A binder for this site on an IPExxxVDY family protein from Chitinophagaceae faces a mixed chemical problem. Nonpolar side chains on the target's strands lie between a helix bearing acidic residues and loops with polar and basic groups. The binder must cover the greasy surface while accommodating charges and hydrogen-bonding groups that would otherwise sit in water.

Target sequence: MSKHKLDMGDLTENFFEDTRLLGLVAPVSDYQLCWHLNNELRFNFRNNPDITIPLKKKNLDTIFYFTVSECREQYSALAHYLYNNHFKGEYLLPDMKKLDYIWLMKGDTVSDDFINNLVEMVTELSCVRMVVELNPGTMKHKGNLIF

Starting minibinder sequence: MSEAEREALRELRDEVQDARDGGEFSDAESLAEFIVEAAEERADDIDELVLRQFKRAVRRYAEYAVEEPYDDPEEAAEALYEMALFLIDEVLAR

Modelled complex:
């Protein structure tokens, strides 16, 4: 058994192990996006008040609170987290400003077929202009998604 | 992803970057057509699903960029360049 101290880089990479991520361009509120996801695609996204992401911007003397919507089926290990990338003119992921939402799937393995089908279905929503699968390895600020 | 597909995507990326560097397009609609045609020229080497999703994303983003967030056609074209290069890079990172 290793006694070595884990560094913060290892903890971040562990968080994204066995996850899938989508980026969305959807110029609507998180309430409206969740309504479409729930009503048309049969998800159960709900704002989770126990999940907020406080982010302090070094050049501003304020803390920005980003909300997260969560969908978790009663008998599934898979959780879906929908992050609003915007709050009061600031970005949760500053390197991905063109994306309005980040969708994290975590807790169980998600197949390529599931992701491909999901991308096709979500792209058809009238409120969604673009969907792309994201790679955690290329995300400079993915640590901001950890709660 | 095969090495042939990876090389085709790199070539597509280079062609899009070269067009951006040369200032070849000043509107998002003409640029989207160019990018889609460049991708289609490499269809034999790119996975069919990847190609379809890429072309669709480029076209939809071009429509969005013209309609809502940019008043200046050159700004909309620049945004599409950035998005297209981002999309290619995400596929290459897989």
């Amino acid at each position: 058994m290793s006694k070595h101290k884990l560094d913060m880089g290892d903890l971040t990479e562990n968080f994204f192990e066995d996850t899938r991520l989508l980026g969305l361009v959807a110029p609507v509120s998180d309430y409206q996006l969740c309504w479409h996801l729930n009503n048309e695609l049969r998800f159960n996204f709900r704002n989770n008040p126990d999940i907020t992401i406080p982010l302090k911007k070094k050049n501003l003397d304020t803390i920005f609170y980003f909300t997260v919507s969560e969908c978790r089926e009663q008998y599934s290990a898979l959780a879906h987290y929908l992050y609003n990338n915007h709050f009061k003119g600031e970005y949760l992921l500053p390197d991905m400003k063109k994306l309005d939402y980040i969708w994290l799937m975590k807790g169980d393995t998600v197949s390529d077929d599931f992701i491909n089908n999901l991308v096709e279905m979500v792209t058809e929503l009238s409120c969604v202009r673009m969907v792309v699968e994201l790679n955690p390895g290329t995300m400079k600020h993915k640590g901001n998604l950890i709660f | 992803m095969s090495e042939a597909e990876r090389e085709a995507l790199r070539e597509l990326r280079d062609e899009v970057q070269d067009a951006r560097d040369g200032g070849e397009f000043s509107d998002a609609e003409s640029l989207a057509e160019f990018i889609v045609e460049a991708a289609e020229e490499r269809a034999d080497d790119i996975d069919e699903l990847v190609l379809r999703q890429f072309k669709r994303a480029v076209r939809r983003y071009a429509e969005y960029a013209v309609e809502e967030p940019y008043d200046d056609p050159e700004e909309a074209a620049e945004a599409l360049y950035e998005m297209a290069l981002f999309l290619i890079d995400e596929v290459l990172a897989r």

All structures and outcomes here are computed by a structure prediction model, not measured, and real binding may differ. The 94-residue binder meets the target mainly through its third and fourth helices. Each step makes a change to the incumbent, the best design so far, and is judged against it.

Binder residue L49, in helix 3, rests against the target's N116. What happens to binding in the L49I variant? It likely goes up, and this variant becomes the incumbent. I49 still rests on N116, while binder R56 loses its salt bridge to target E120. Isoleucine branches closer to the backbone and may fit this spot better, but the contacts do not explain the gain.

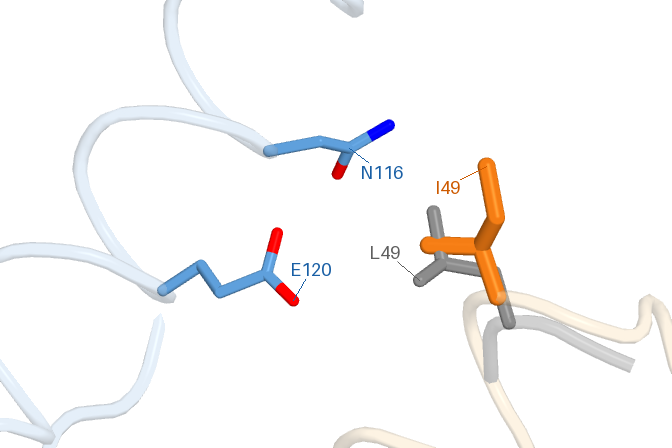
L49I beside target N116 and E120, with the old side chain gray, the new one orange and target residues blue. Only one of the repeated predictions is pictured each time, with dashes for its possible hydrogen bonds; the description keeps to bonds found in a majority of the models.

In the incumbent, binder Q53 in helix 3 lies against target V119. Is Q53R a favourable change? It is predicted to be neutral, so Q53 stays. The arginine forms a hydrogen bond with target N116 and a salt bridge with E133, but leaves V119. The polar gains may be offset by the lost packing and the cost of holding a long, flexible side chain in place.

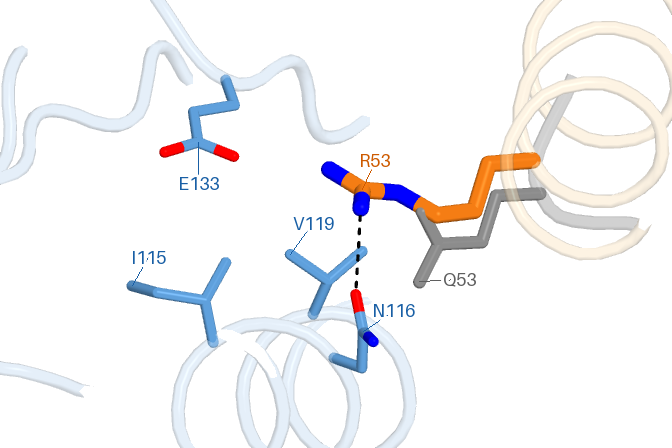
Q53R with target I115, N116, V119 and E133.

Binder G23 sits in a loop and has no lasting contact with the target. What is the effect of G23R on binding? Neutral, by prediction, and the glycine remains. Arginine finds no partner on the target either, so its charge presumably has little to act on.

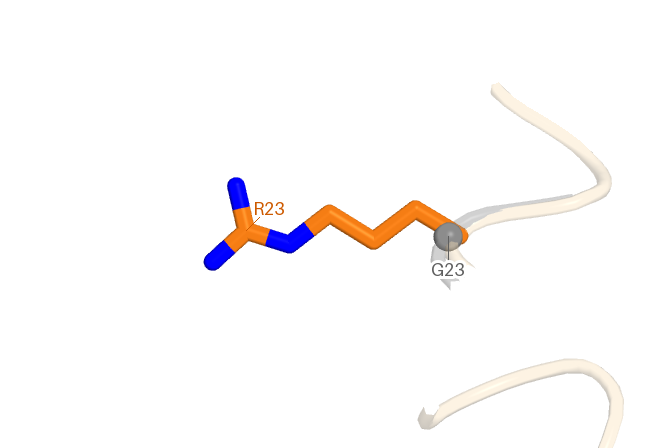
G23R, with no target residue near enough to draw.

Binder E90, in helix 4, lies against target V132 and L134. It hydrogen-bonds to T138 and to both the backbone and side chain of N135, with its own backbone also engaging N135. How does binding respond to E90Q? It likely rises, and the incumbent now carries L49I/E90Q.

Q90 keeps the nonpolar contacts and the hydrogen bonds to T138 and the N135 backbone. It gives up the other bonds to N135 but adds packing against T138. Elsewhere, binder R56 regains target E120, and binder R60 settles against target R129 and bonds to its backbone. A neutral amide is probably easier to bury beside valine and leucine than a carboxylate, and it can both donate and accept hydrogen bonds.

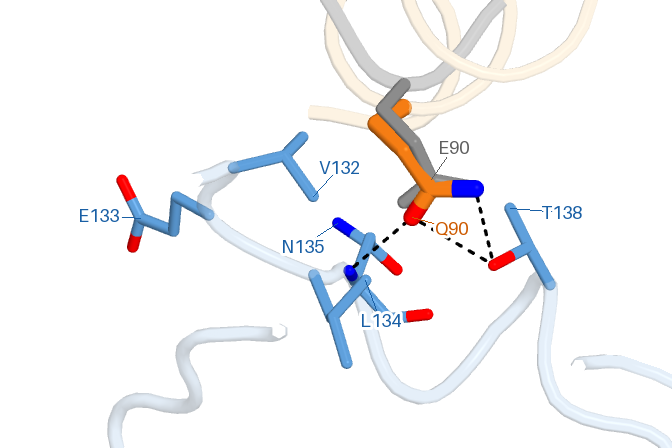
E90Q with target V132, E133, L134, N135 and T138.

Binder Q90 thus combines packing with hydrogen bonding. Would Q90L favour binding? No, the prediction is strongly unfavourable, and Q90 is kept. Leucine still touches target V132 and L134, but loses T138 and cannot hydrogen-bond through its side chain. In helix 3, binder R60 loses its bond to the target's R129 backbone and lies close to that residue's like charge, while binder Y61 and Y64 lose target M130 and V25, respectively. Taken together, glutamate, glutamine and leucine suggest that position 90 needs a polar tip, preferably uncharged.

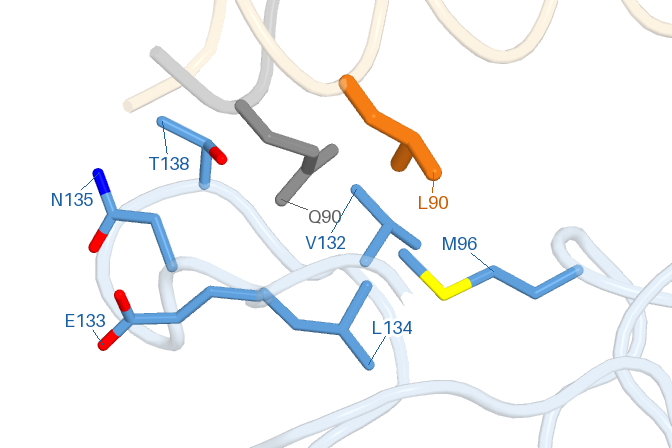
Q90L with target M96, V132, E133, L134, N135 and T138.

Binder D44, in helix 2, makes no sustained contact with the target. What effect does D44E have? Essentially none is predicted, so the incumbent stands. Glutamate extends the same charge a little farther and still does not engage the target.

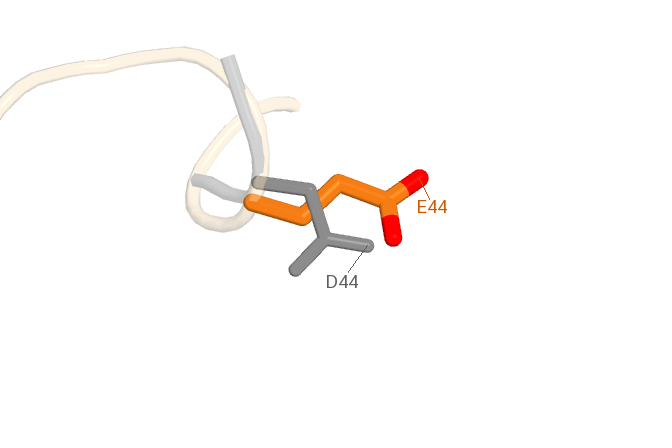
D44E, with no target residue within drawing range.

Binder V16 lies in helix 1, clear of the target. What happens to binding with V16I? It likely stays put, and valine is retained. Isoleucine also stays clear, and the binder appears to accommodate the extra carbon without consequence for the interface.

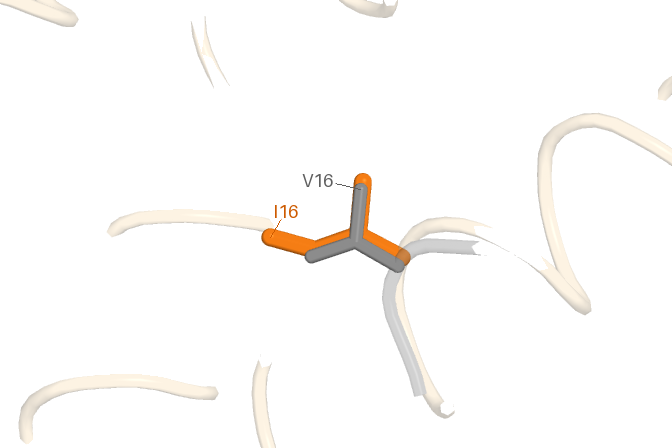
V16I, with no target residue close enough to show.

Binder R20, also in helix 1, has no regular partner on the target. Is R20L a favourable change? It is modelled as neither helpful nor harmful and is not adopted. Leucine gains no target contact. The salt bridge from binder R56 to target E120 disappears, which suggests that this pairing matters little.

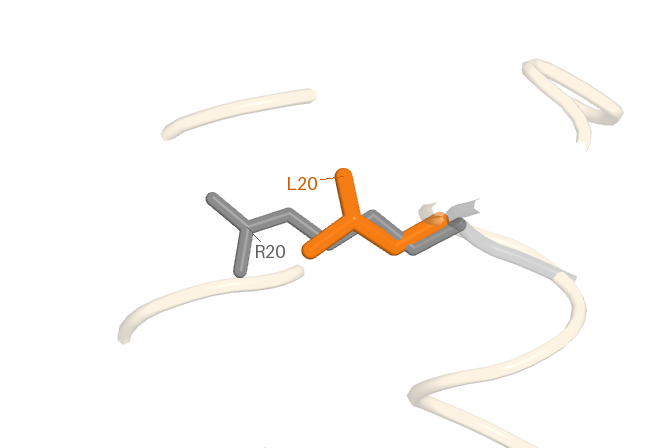
R20L, with no target residue near enough to appear.

Binder R10 is another helix 1 residue that does not engage the target. What is the effect of R10Q? The expected effect is neutral, leaving R10 in place. Glutamine likewise makes no contact, and the bridge between binder R56 and target E120 again drops out at no evident cost.

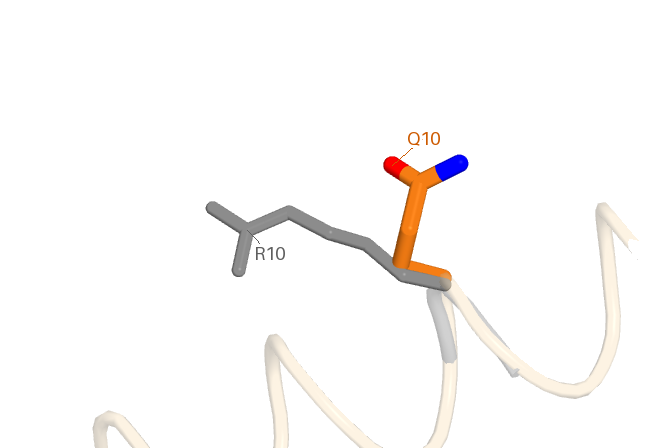
R10Q, with no target residue in drawing range.

The incumbent still has R20 in helix 1, out of contact with the target. Where does binding go with R20V? It likely stays level, and the change is set aside. Valine reaches no target residue, and binder R56 once more parts from target E120. Since arginine, leucine and valine fare alike, neither charge nor size seems important here.

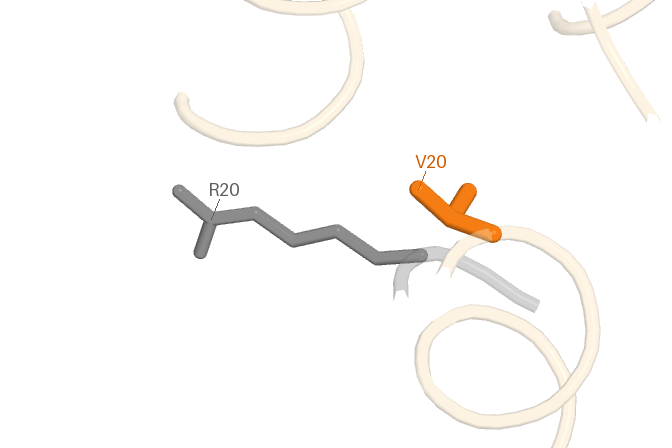
R20V, with no target residue close enough to draw.

Binder Y70, in the loop between helices 3 and 4, only grazes target K98. Does Y70D favour binding? No, it is predicted to be highly unfavourable, and tyrosine stays. Aspartate makes no lasting contact, even with that lysine. Binder Y61 loses its packing on target V25 and M130, and binder Q90 no longer packs against T138. So light a touch on K98 hardly explains the drop. The tyrosine may instead support the arrangement of the binding helices, which a small charged residue could disturb.

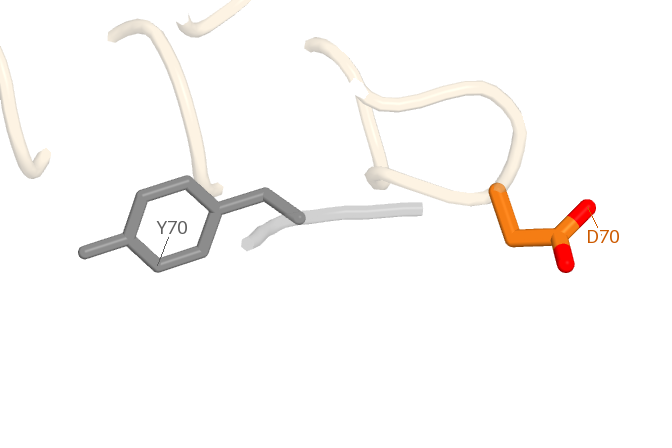
Y70D, with the old binder laid onto the new pose and no target residue near enough to draw.

Binder S30, in helix 2, is not in steady contact with the target. What does S30G do to binding? The computed effect is neutral, so serine remains. Glycine adds no contact, and although it often weakens helices, any such cost does not show here.

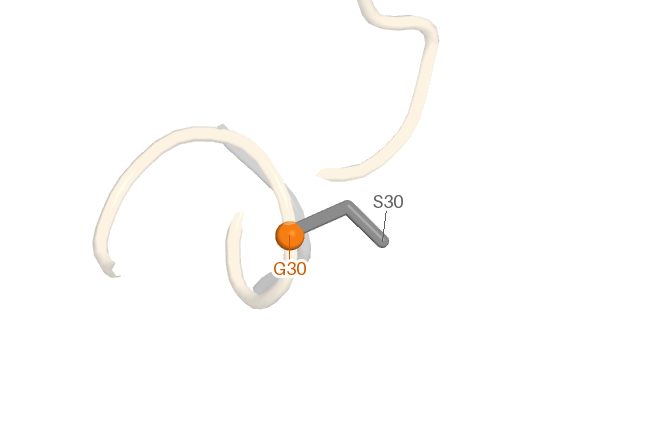
S30G, with no target residue near enough to show.

Binder E24 occupies a loop and has no persistent target partner. What happens to binding in the E24R variant? It likely holds steady, and the incumbent is unchanged. Arginine has no partner either, so the reversed charge is probably too remote to matter.

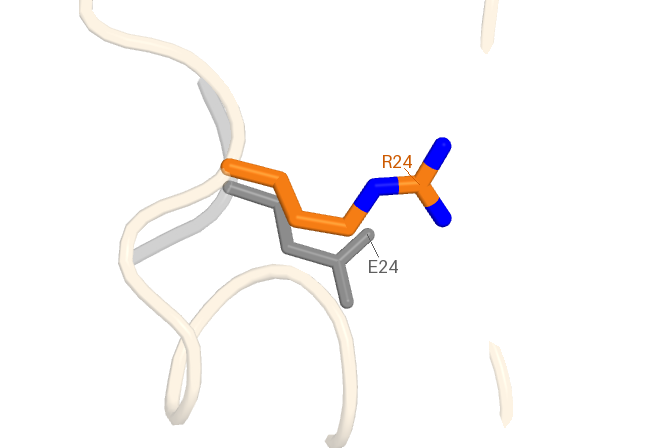
E24R, with no target residue close enough to appear.

Binder Y64, in helix 3, sets its ring against target V25 and R129. Is Y64F favourable? No, predicted binding falls sharply, and Y64 is retained. Phenylalanine keeps R129 but trades V25 for P27. Binder R60 loses its bond to the R129 backbone, gains one to the backbone of target L125 and lies near R129's positive charge. Binder A57 and R56 lose target M130 and E120, respectively. The missing hydroxyl has no identified hydrogen bond to the target, so its role is uncertain, but it may position the ring and help seat helix 3.

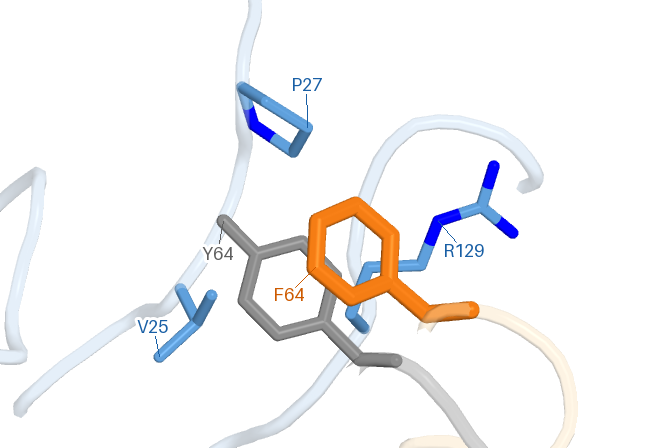
Y64F with target V25, P27 and R129.

Binder F86, in helix 4, nestles against target M96, L99 and L134. What is the effect of F86H? Strongly negative, by prediction, so F86 stays. The model cannot place the variant on the target with confidence, leaving no new contacts to trust. Histidine is smaller and more polar than phenylalanine, and this methionine and leucine patch probably offers its ring nitrogens little compensation for leaving water.

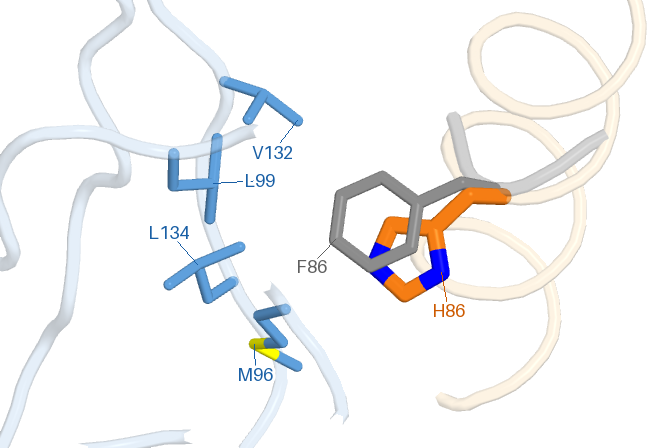
F86H laid onto the earlier design's pose, with target M96, L99, V132 and L134.

The best design overall is L49I/E90Q. It is predicted to bind far better than the starting design, and its interface is modelled with confidence.

Final minibinder sequence: MSEAEREALRELRDEVQDARDGGEFSDAESLAEFIVEAAEERADDIDEIVLRQFKRAVRRYAEYAVEEPYDDPEEAAEALYEMALFLIDQVLAR

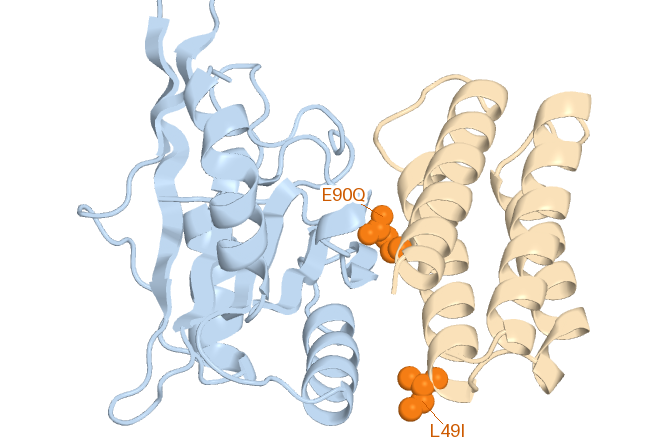
The whole final complex, with the target pale blue, the binder pale orange and the side chains that differ from the start as orange spheres.

The predictions favour a binder that covers the target's nonpolar surface and meets its polar rim with well-placed hydrogen bonds. On binder helix 4, that means a large nonpolar ring at position 86 against target M96, L99 and L134, and a neutral amide at 90 reaching T138 and the N135 backbone. On helix 3, they favour isoleucine over leucine at 49, beside target N116, and tyrosine at 64, against V25 and R129.

Other contacts are modelled but not tested by substitution. Binder A57, Y61, M83 and L87 gather around target M130, and binder R60 bonds to the backbone of target T123, V128 and R129. At the rim, binder R52 and R56 meet the target's acidic helix, while binder E67, E82 and R94 pair with target R129, K98 and E133, respectively.

The predictions argue against histidine at binder position 86, leucine at 90, phenylalanine at 64 and aspartate in place of Y70, which matters despite its faint contact. They offer little reward for a new salt bridge from position 53, or for the changes tried in helices 1 and 2 and the loop at positions 23 and 24.